# Tuning a minibinder against bacterial cytidine deaminase

The target was a bacterial cytidine deaminase, an enzyme that converts cytidine to uridine.

Target sequence: MSLPLAQMLELAAQARSRAYAPYSKFLVGACVRSGSGAFFTGCNCENASYPLGICAETAALAAMVQAGEREVQDILVLGSGQGAASALVTPCGGCRQRILEFGHEGTRIHAAAFDEAGRLTVQRSFTLGELLPFAFGLEEPRA

Starting design, a 76-residue minibinder: GKKEEVKELIELLEKFVKEMDQRLIKEIIDKSNDLVEKFPAGDPFQLALQPVGYYIYHQDIFQIKPIIEKLKKLLQ

Predicted structure:
């Protein structure tokens, strides 16, 4: 595992530990690596009005934009409920589209999880294109 | 038993995917969170159930449909 990916994993785990998810009971942390190589993190922040909940990926992207950056190189996502082992999760449909705004079909999304021993590993990586069979962007051929 | 509870949850999930009835959301989240605690960590049921509340919270039927199929397979 590369040094940047190992660092993203640790940063996402730290962000996850601070999540506010009283409704789903599922804590998510995310770490974005920008085009400059800088890291930005986020955790989910749920709301009693569920549509107002903010996913970890959205929070991380907002932090990147706040810092003046507009390009996602890759993103790592870590989610878990109660217990030592966690299910592998990928970004929800809305957050896939939000990532596309600053990325492209080749942008890598790393899904991490805790194993039964509580060890944190990247379980699988996808391209954004694999997760978004139909994507829209400003550079569509007919534009 | 807990397998019958899984069957009941699948029925609610299928209804939600078909109807998008907002009134089912809290019931599904509560049932899935209670049910996940009835399986040991790392058990295939625990792993399949763990993110259900999260995906229902976000109404992500794209992610829910594969989980329904996985739970059905585990019950066979």
């Amino acid at each position: 595992m590369s040094l940047p990916l190992a660092q993203m994993l640790e940063l996402a785990a730290q962000a996850r530990s601070r999540a506010y998810a009283p409704y789903s009971k599922f804590l998510v942390g995310a770490c974005v690596r920008s085009g400059s190589g800088a890291f930005f993190t986020g955790c989910n922040c749920e709301n009693a009005s569920y549509p107002l909940g903010i996913c970890a990926e959205t929070a991380a992207l907002a932090a990147m934009v706040q810092a003046g950056e507009r390009e996602v190189q890759d993103i790592l996502v870590l989610g878990s409920g109660q217990g030592a082992a966690s299910a592998l999760v990928t970004p929800c449909g809305g957050c896939r589209q939000r990532i596309l705004e600053f990325g492209h079909e080749g942008t890598r999304i790393h899904a991490a999880a805790f194993d039964e021993a509580g060890r944190l590993t990247v379980q699988r990586s996808f391209t954004l294109g694999e997760l978004l069979p139909f994507a829209f962007g400003l550079e569509e051929p007919r534009a | 038993g807990k397998k019958e509870e899984v069957k009941e949850l699948i029925e609610l999930l299928e209804k939600f995917v078909k109807e998008m009835d907002q009134r089912l959301i809290k019931e599904i989240i509560d049932k899935s969170n209670d049910l996940v605690e009835k399986f040991p960590a790392g058990d295939p049921f625990q792993l399949a159930l763990q993110p259900v509340g999260y995906y229902i919270y976000h109404q992500d039927i794209f992610q829910i449909k594969p989980i329904i199929e996985k739970l059905k397979k585990l019950l066979q």

Every structure and every verdict on binding here came from computation, and none was measured.

The starting design met the target mainly through its third helix. There, binder Q50 hydrogen-bonded to the backbone of the target loop running from G81 to A87, with binder L47 and P51 alongside. Binder Y54 lay against target F26 and V28, while binder Y57 sat among target Y23, E46, Y50 and G53. From helix 2, binder I25 and I29 touched target Y50, and binder N33 reached target S24 and K25. Binder D60 and Q63 hydrogen-bonded to the target stretch from T90 to G93.

Each mutant was made from, and compared with, the best design so far, called the parent.

1. Predicted binding strength for the L47F/Q63R mutant was lower than for the parent. On helix 3, leucine had touched target A85 and S86, whereas phenylalanine reached only A85. On helix 4, arginine kept the hydrogen bond to target T90, but lost the one to the P91 backbone and brought a positive charge near target R96. Charge repulsion or a poorer fit at the loop could have been responsible, and neither replacement was kept.

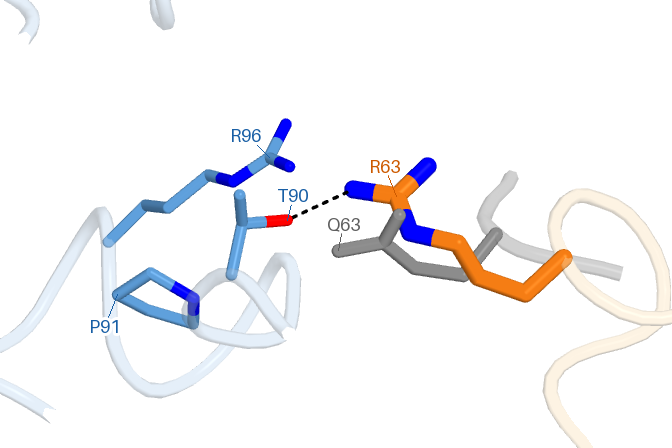
Binder Q63R beside target T90, P91 and R96, with the old side chain in gray, the new one in orange and target residues in blue. Each close-up shows one of several predicted models, with close polar atoms joined by dashes; the text follows the consensus of the predictions, so the two can differ.

2. Following Q50L, modelled binding was reduced, and the parent stayed. Glutamine had nestled against target F26, S80, G81 and S86 while hydrogen-bonding to the backbone of Q82, A85 and A87. Leucine touched only target A85 and S86. Its side chain cannot form hydrogen bonds, which probably made it a poor partner for exposed loop backbone.

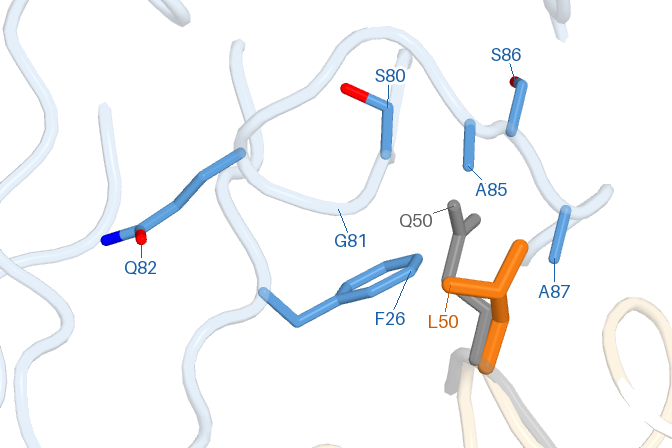
Binder Q50L with target F26, S80, G81, Q82, A85, S86 and A87.

3. The computed verdict on P51I/Y57V was detrimental, so the pair was dropped. Isoleucine at binder position 51 kept target F26 but lost A87. Valine at 57 still touched target E46 and Y50, but gave up Y23, G53 and the hydrogen bonds to the N47 and Y50 backbone. Losing tyrosine's reach and hydroxyl seemed the likelier cause, although the replacements were not tested apart.

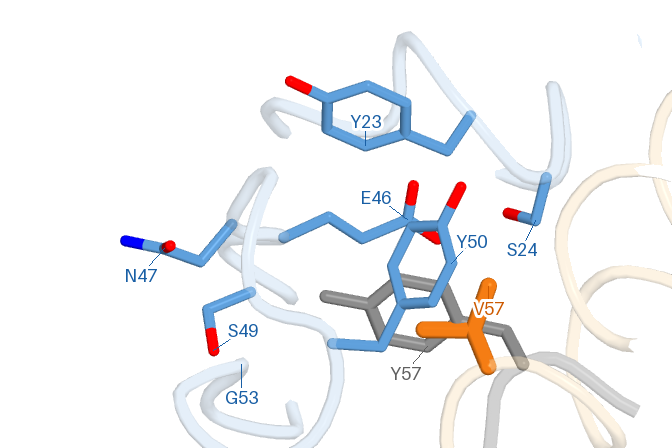
Binder Y57V among target residues including Y23, E46, N47, Y50 and G53.

4. The N33D/Q50E mutant was predicted to bind more weakly than the parent and was set aside. On helix 2, aspartate formed a salt bridge with target K25 but lost asparagine's hydrogen bond to the S24 backbone. Glutamate at binder position 50 kept glutamine's packing, but bonded to the backbone of target G81 and A87 instead of Q82, A85 and A87. An amide both donates and accepts hydrogen bonds while a carboxylate only accepts, which may have mattered at either site.

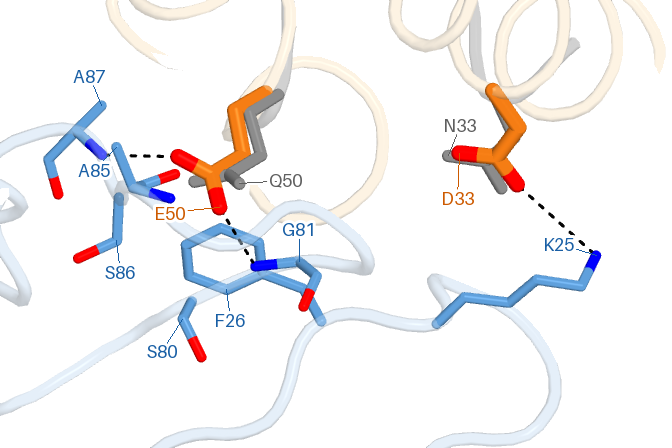
Binder Q50E and N33D with target residues including K25, F26, G81 and A87.

5. After I25P/L47D, predicted binding fell, and the parent was retained. Proline on helix 2 still touched target Y50, but aspartate at 47 lost leucine's hold on target A85 and S86. Nearby, binder Q50 and P51 also lost some loop contacts, though Q50 gained target A87 and binder H58 gained target C55. Proline may have strained its helix, or the charge may have unsettled the packing against the loop.

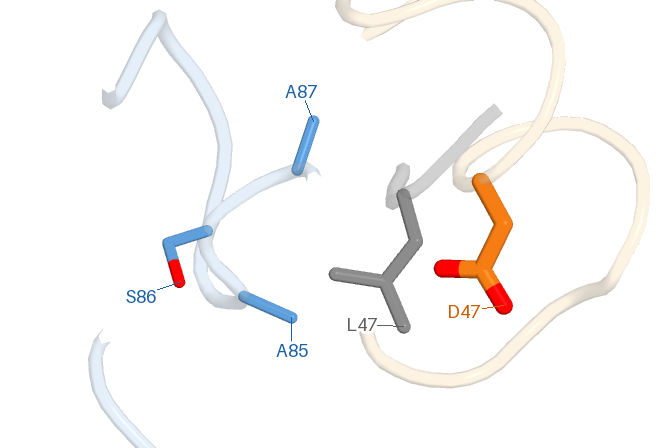
Binder L47D beside target A85, S86 and A87.

6. D60E was judged inconsequential for predicted binding and was not carried forward. In the binder loop after helix 3, either acid rested against target C92 and hydrogen-bonded to the G93 backbone. Binder N33 gained a bond to the backbone of target Y23, without evident benefit. The site apparently had room for the longer side chain.

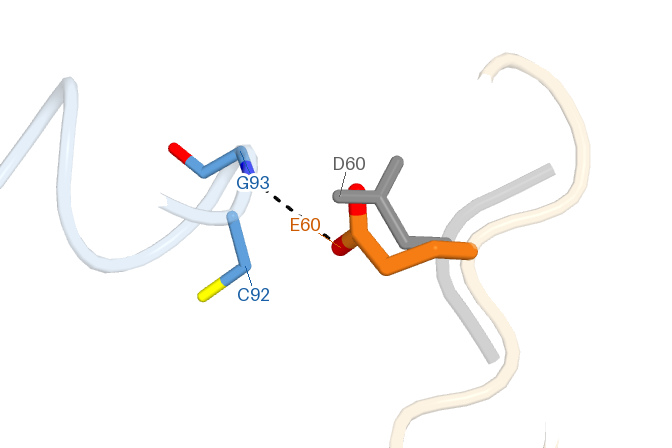
Binder D60E beside target C92 and G93.

7. Computed binding strength for I29M/P51L was higher than for the parent, and this mutant took its place. On helix 2, isoleucine had touched only target Y50, while the longer, flexible methionine also reached Y23 and S24. Leucine at 51 kept target F26 and A87 and added V89, which binder Y54 now touched too. Broader nonpolar packing, perhaps helped by removing a proline from helix 3, seemed to outweigh lost contacts with target Q82 and S86. The share owed to each replacement was unknown.

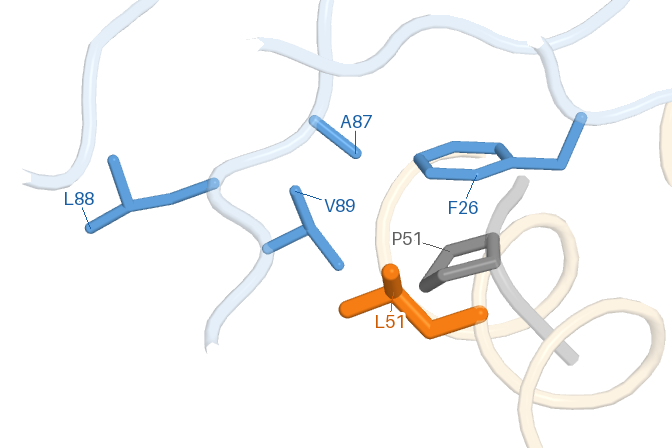
Binder P51L with target F26, A87, L88 and V89.

8. Following L47F/Y57A, predicted binding was sharply reduced, and the mutant was discarded. The binder could not be placed reliably on the target, so no new contacts could be read. In the parent, L47 had only grazed the target loop, whereas Y57 had engaged target Y23, S24, E46, N47, Y50 and G53. Removing that ring and its hydrogen bonds was the more plausible cause, though the phenylalanine may have contributed.

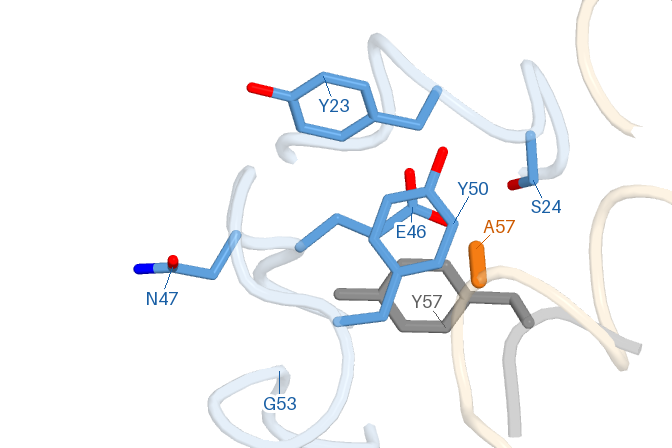
Binder Y57A with target Y23, S24, E46, N47, Y50 and G53.

9. Y54M came out as detrimental to modelled binding and was not kept. At this helix 3 position, methionine preserved tyrosine's contacts with target F26 and V89 but lost V28. Binder Y55, D60 and Q63 also lost hydrogen bonds to target T90 or G93. The broad, rigid ring may have both filled its site and steadied the neighboring interface.

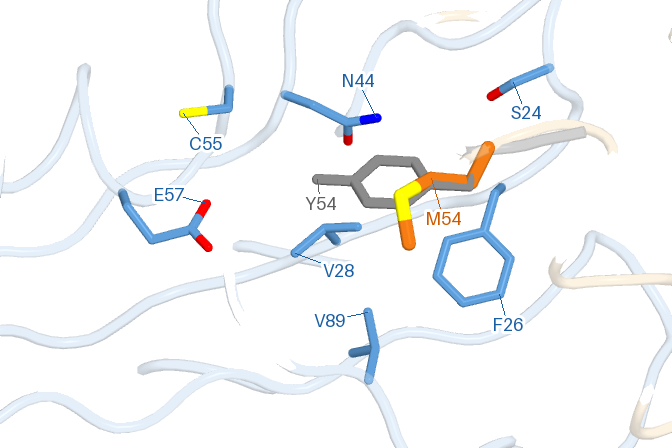
Binder Y54M among target residues including F26, V28 and V89.

10. The M20R/A41D mutant was expected to bind more strongly than the parent and succeeded it. Both positions lay in binder loops, and neither methionine nor arginine at 20 made lasting contact with the target. Alanine at 41 had only brushed target A85, but aspartate settled against G83, A84 and A85 and hydrogen-bonded to the A84 and A85 backbone. Binder N33, Q46 and Q50 also gained bonds to target Q82. A carboxylate suits backbone NH groups, so the contacts pointed to D41, although an indirect effect of R20 could not be excluded.

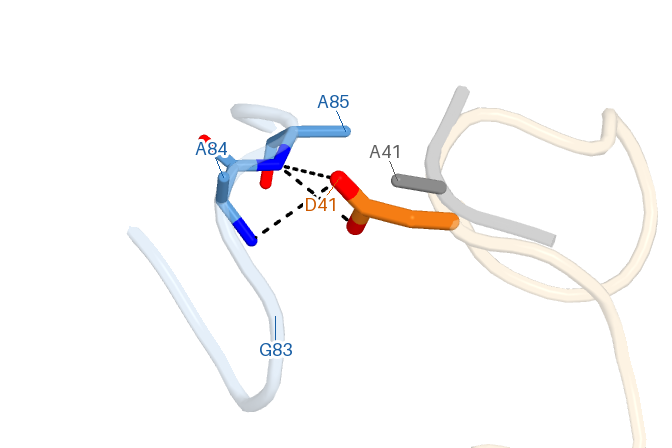
Binder A41D beside target G83, A84 and A85.

11. With G53A in the binder, predicted binding was enhanced, giving a new parent. Glycine had scarcely reached target S24, and the added methyl group now rested against it. Binder L47 gained contact with target S86 and A87, while binder D41 lost its packing against A85. Alanine probably filled a small gap, and may also have stiffened helix 3.

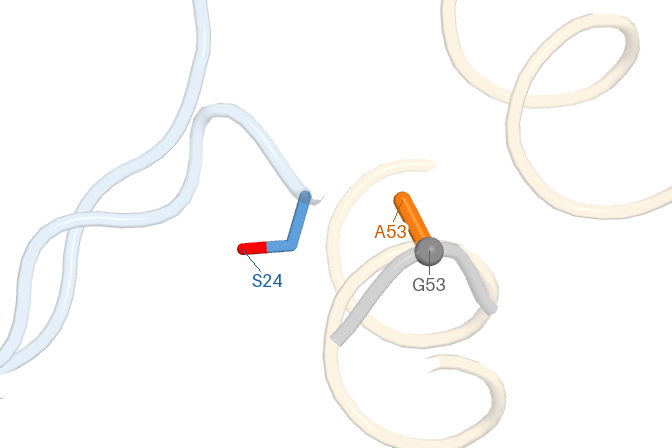
Binder G53A beside target S24.

12. The prediction for M29E/Q63G was unfavorable, and the parent stood. Glutamate at 29 kept target Y23 and Y50 and added a hydrogen bond to Y50, but lost S24. Glycine at 63 gave up glutamine's bonds to target T90 and the P91 backbone, and binder Q50 lost its bond to target Q82. The cost could have come from these losses, from placing a charge against aromatic rings, or from loosening helix 4.

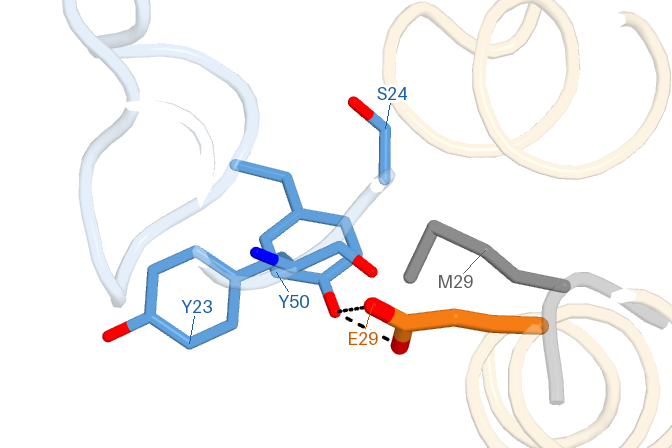
Binder M29E with target Y23, S24 and Y50.

13. Modelled binding strength for V36A exceeded that of the parent, and the replacement was carried forward. Valine on helix 2 had only skimmed target Q82, and alanine made no consistent contact. Binder N33 moved its hydrogen bond from the backbone of target Y23 to that of S24, while binder D41 and Q50 lost bonds to target A85 and G81, respectively. These contacts did not explain the gain.

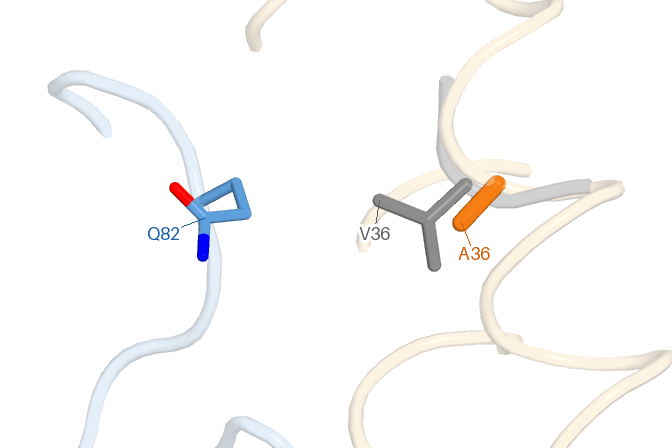
Binder V36A near target Q82.

14. Following F62E, computed binding was essentially unaltered, so the parent remained. Phenylalanine on helix 4 had lain against target R96, L131 and P133. Glutamate held none of these, and binder D60 lost its salt bridge with target R96. That such losses cost so little suggested this patch contributed little overall.

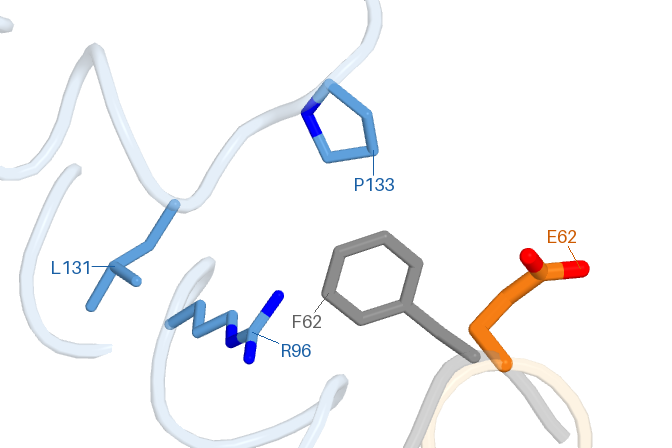
Binder F62E with target R96, L131 and P133.

15. Y57R/D60H was judged severely detrimental to predicted binding and was rejected. Arginine still touched target Y23, S24 and Y50, but lost E46 and G53, and bonded to the backbone of N47 and A48 instead of N47 and Y50. Histidine kept target C92 but lost aspartate's bond to G93 and its salt bridge with R96. Binder M29, L51 and H58 lost contacts as well, suggesting that the paired change disturbed the fit widely.

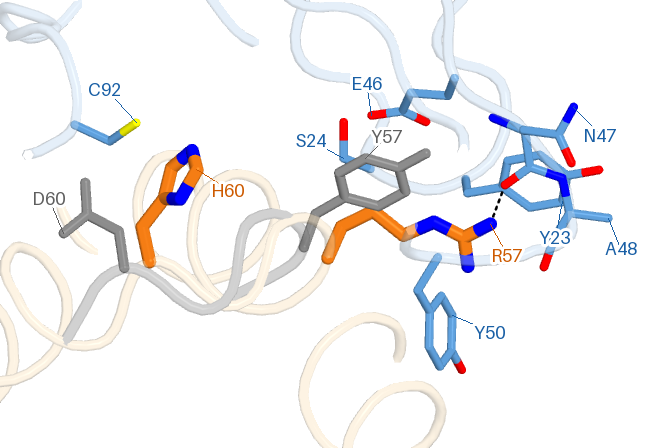
Binder Y57R and D60H with target Y23, S24, E46, N47, A48, Y50 and C92.

16. Predicted binding strength for K26R was about level with the parent, which was kept. On helix 2, lysine and arginine alike made only glancing contact with target Y50. Exchanging one long, positive side chain for another at the rim apparently changed little.

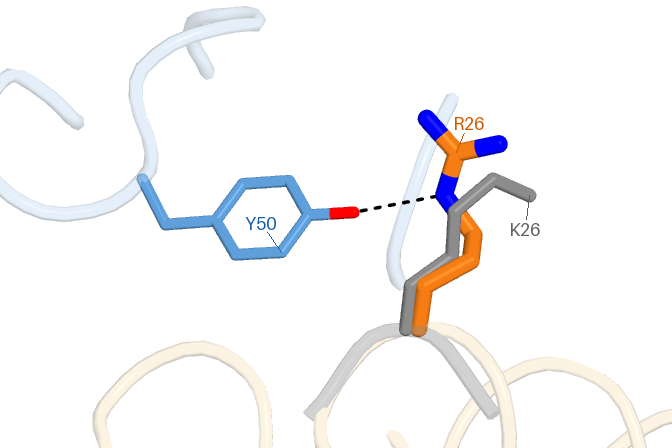
Binder K26R near target Y50.

The best design was mutant 13, which carried M20R/I29M/V36A/A41D/P51L/G53A. It was predicted to bind far better than the starting design, and its interface was modelled with confidence.

Final sequence: GKKEEVKELIELLEKFVKERDQRLIKEIMDKSNDLAEKFPDGDPFQLALQLVAYYIYHQDIFQIKPIIEKLKKLLQ

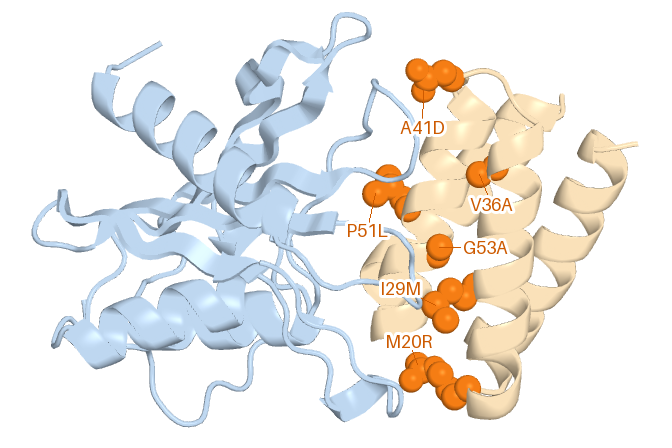
The whole final complex, with the target in pale blue, the binder in pale orange and side chains that differ from the start as orange spheres.

For this target, the predictions favored a central helix combining aromatic packing with hydrogen bonds to loop backbone. Single replacements supported glutamine over leucine at binder position 50, tyrosine over methionine at 54, and alanine over glycine at 53. Every mutant lacking binder Y57 fared worse, suggesting an anchoring role, although each carried a second replacement.

Around that core, paired replacements favored nonpolar side chains at binder positions 29, 47 and 51, namely methionine against target Y23 and Y50 and leucines against the S86 to V89 stretch. They also favored hydrogen-bonding partners for the target backbone: aspartate at binder position 41, amides at 33 and 63, and an acid at 60, where glutamate alone served as well as aspartate. Alanine was preferred to valine at 36 for unclear reasons, while positions 26 and 62 tolerated the changes tried. The predictions argued against shrinking binder Y57 or giving up the amide at 50 and, less directly, against proline or glycine in the contacting helices and positive charge near target R96.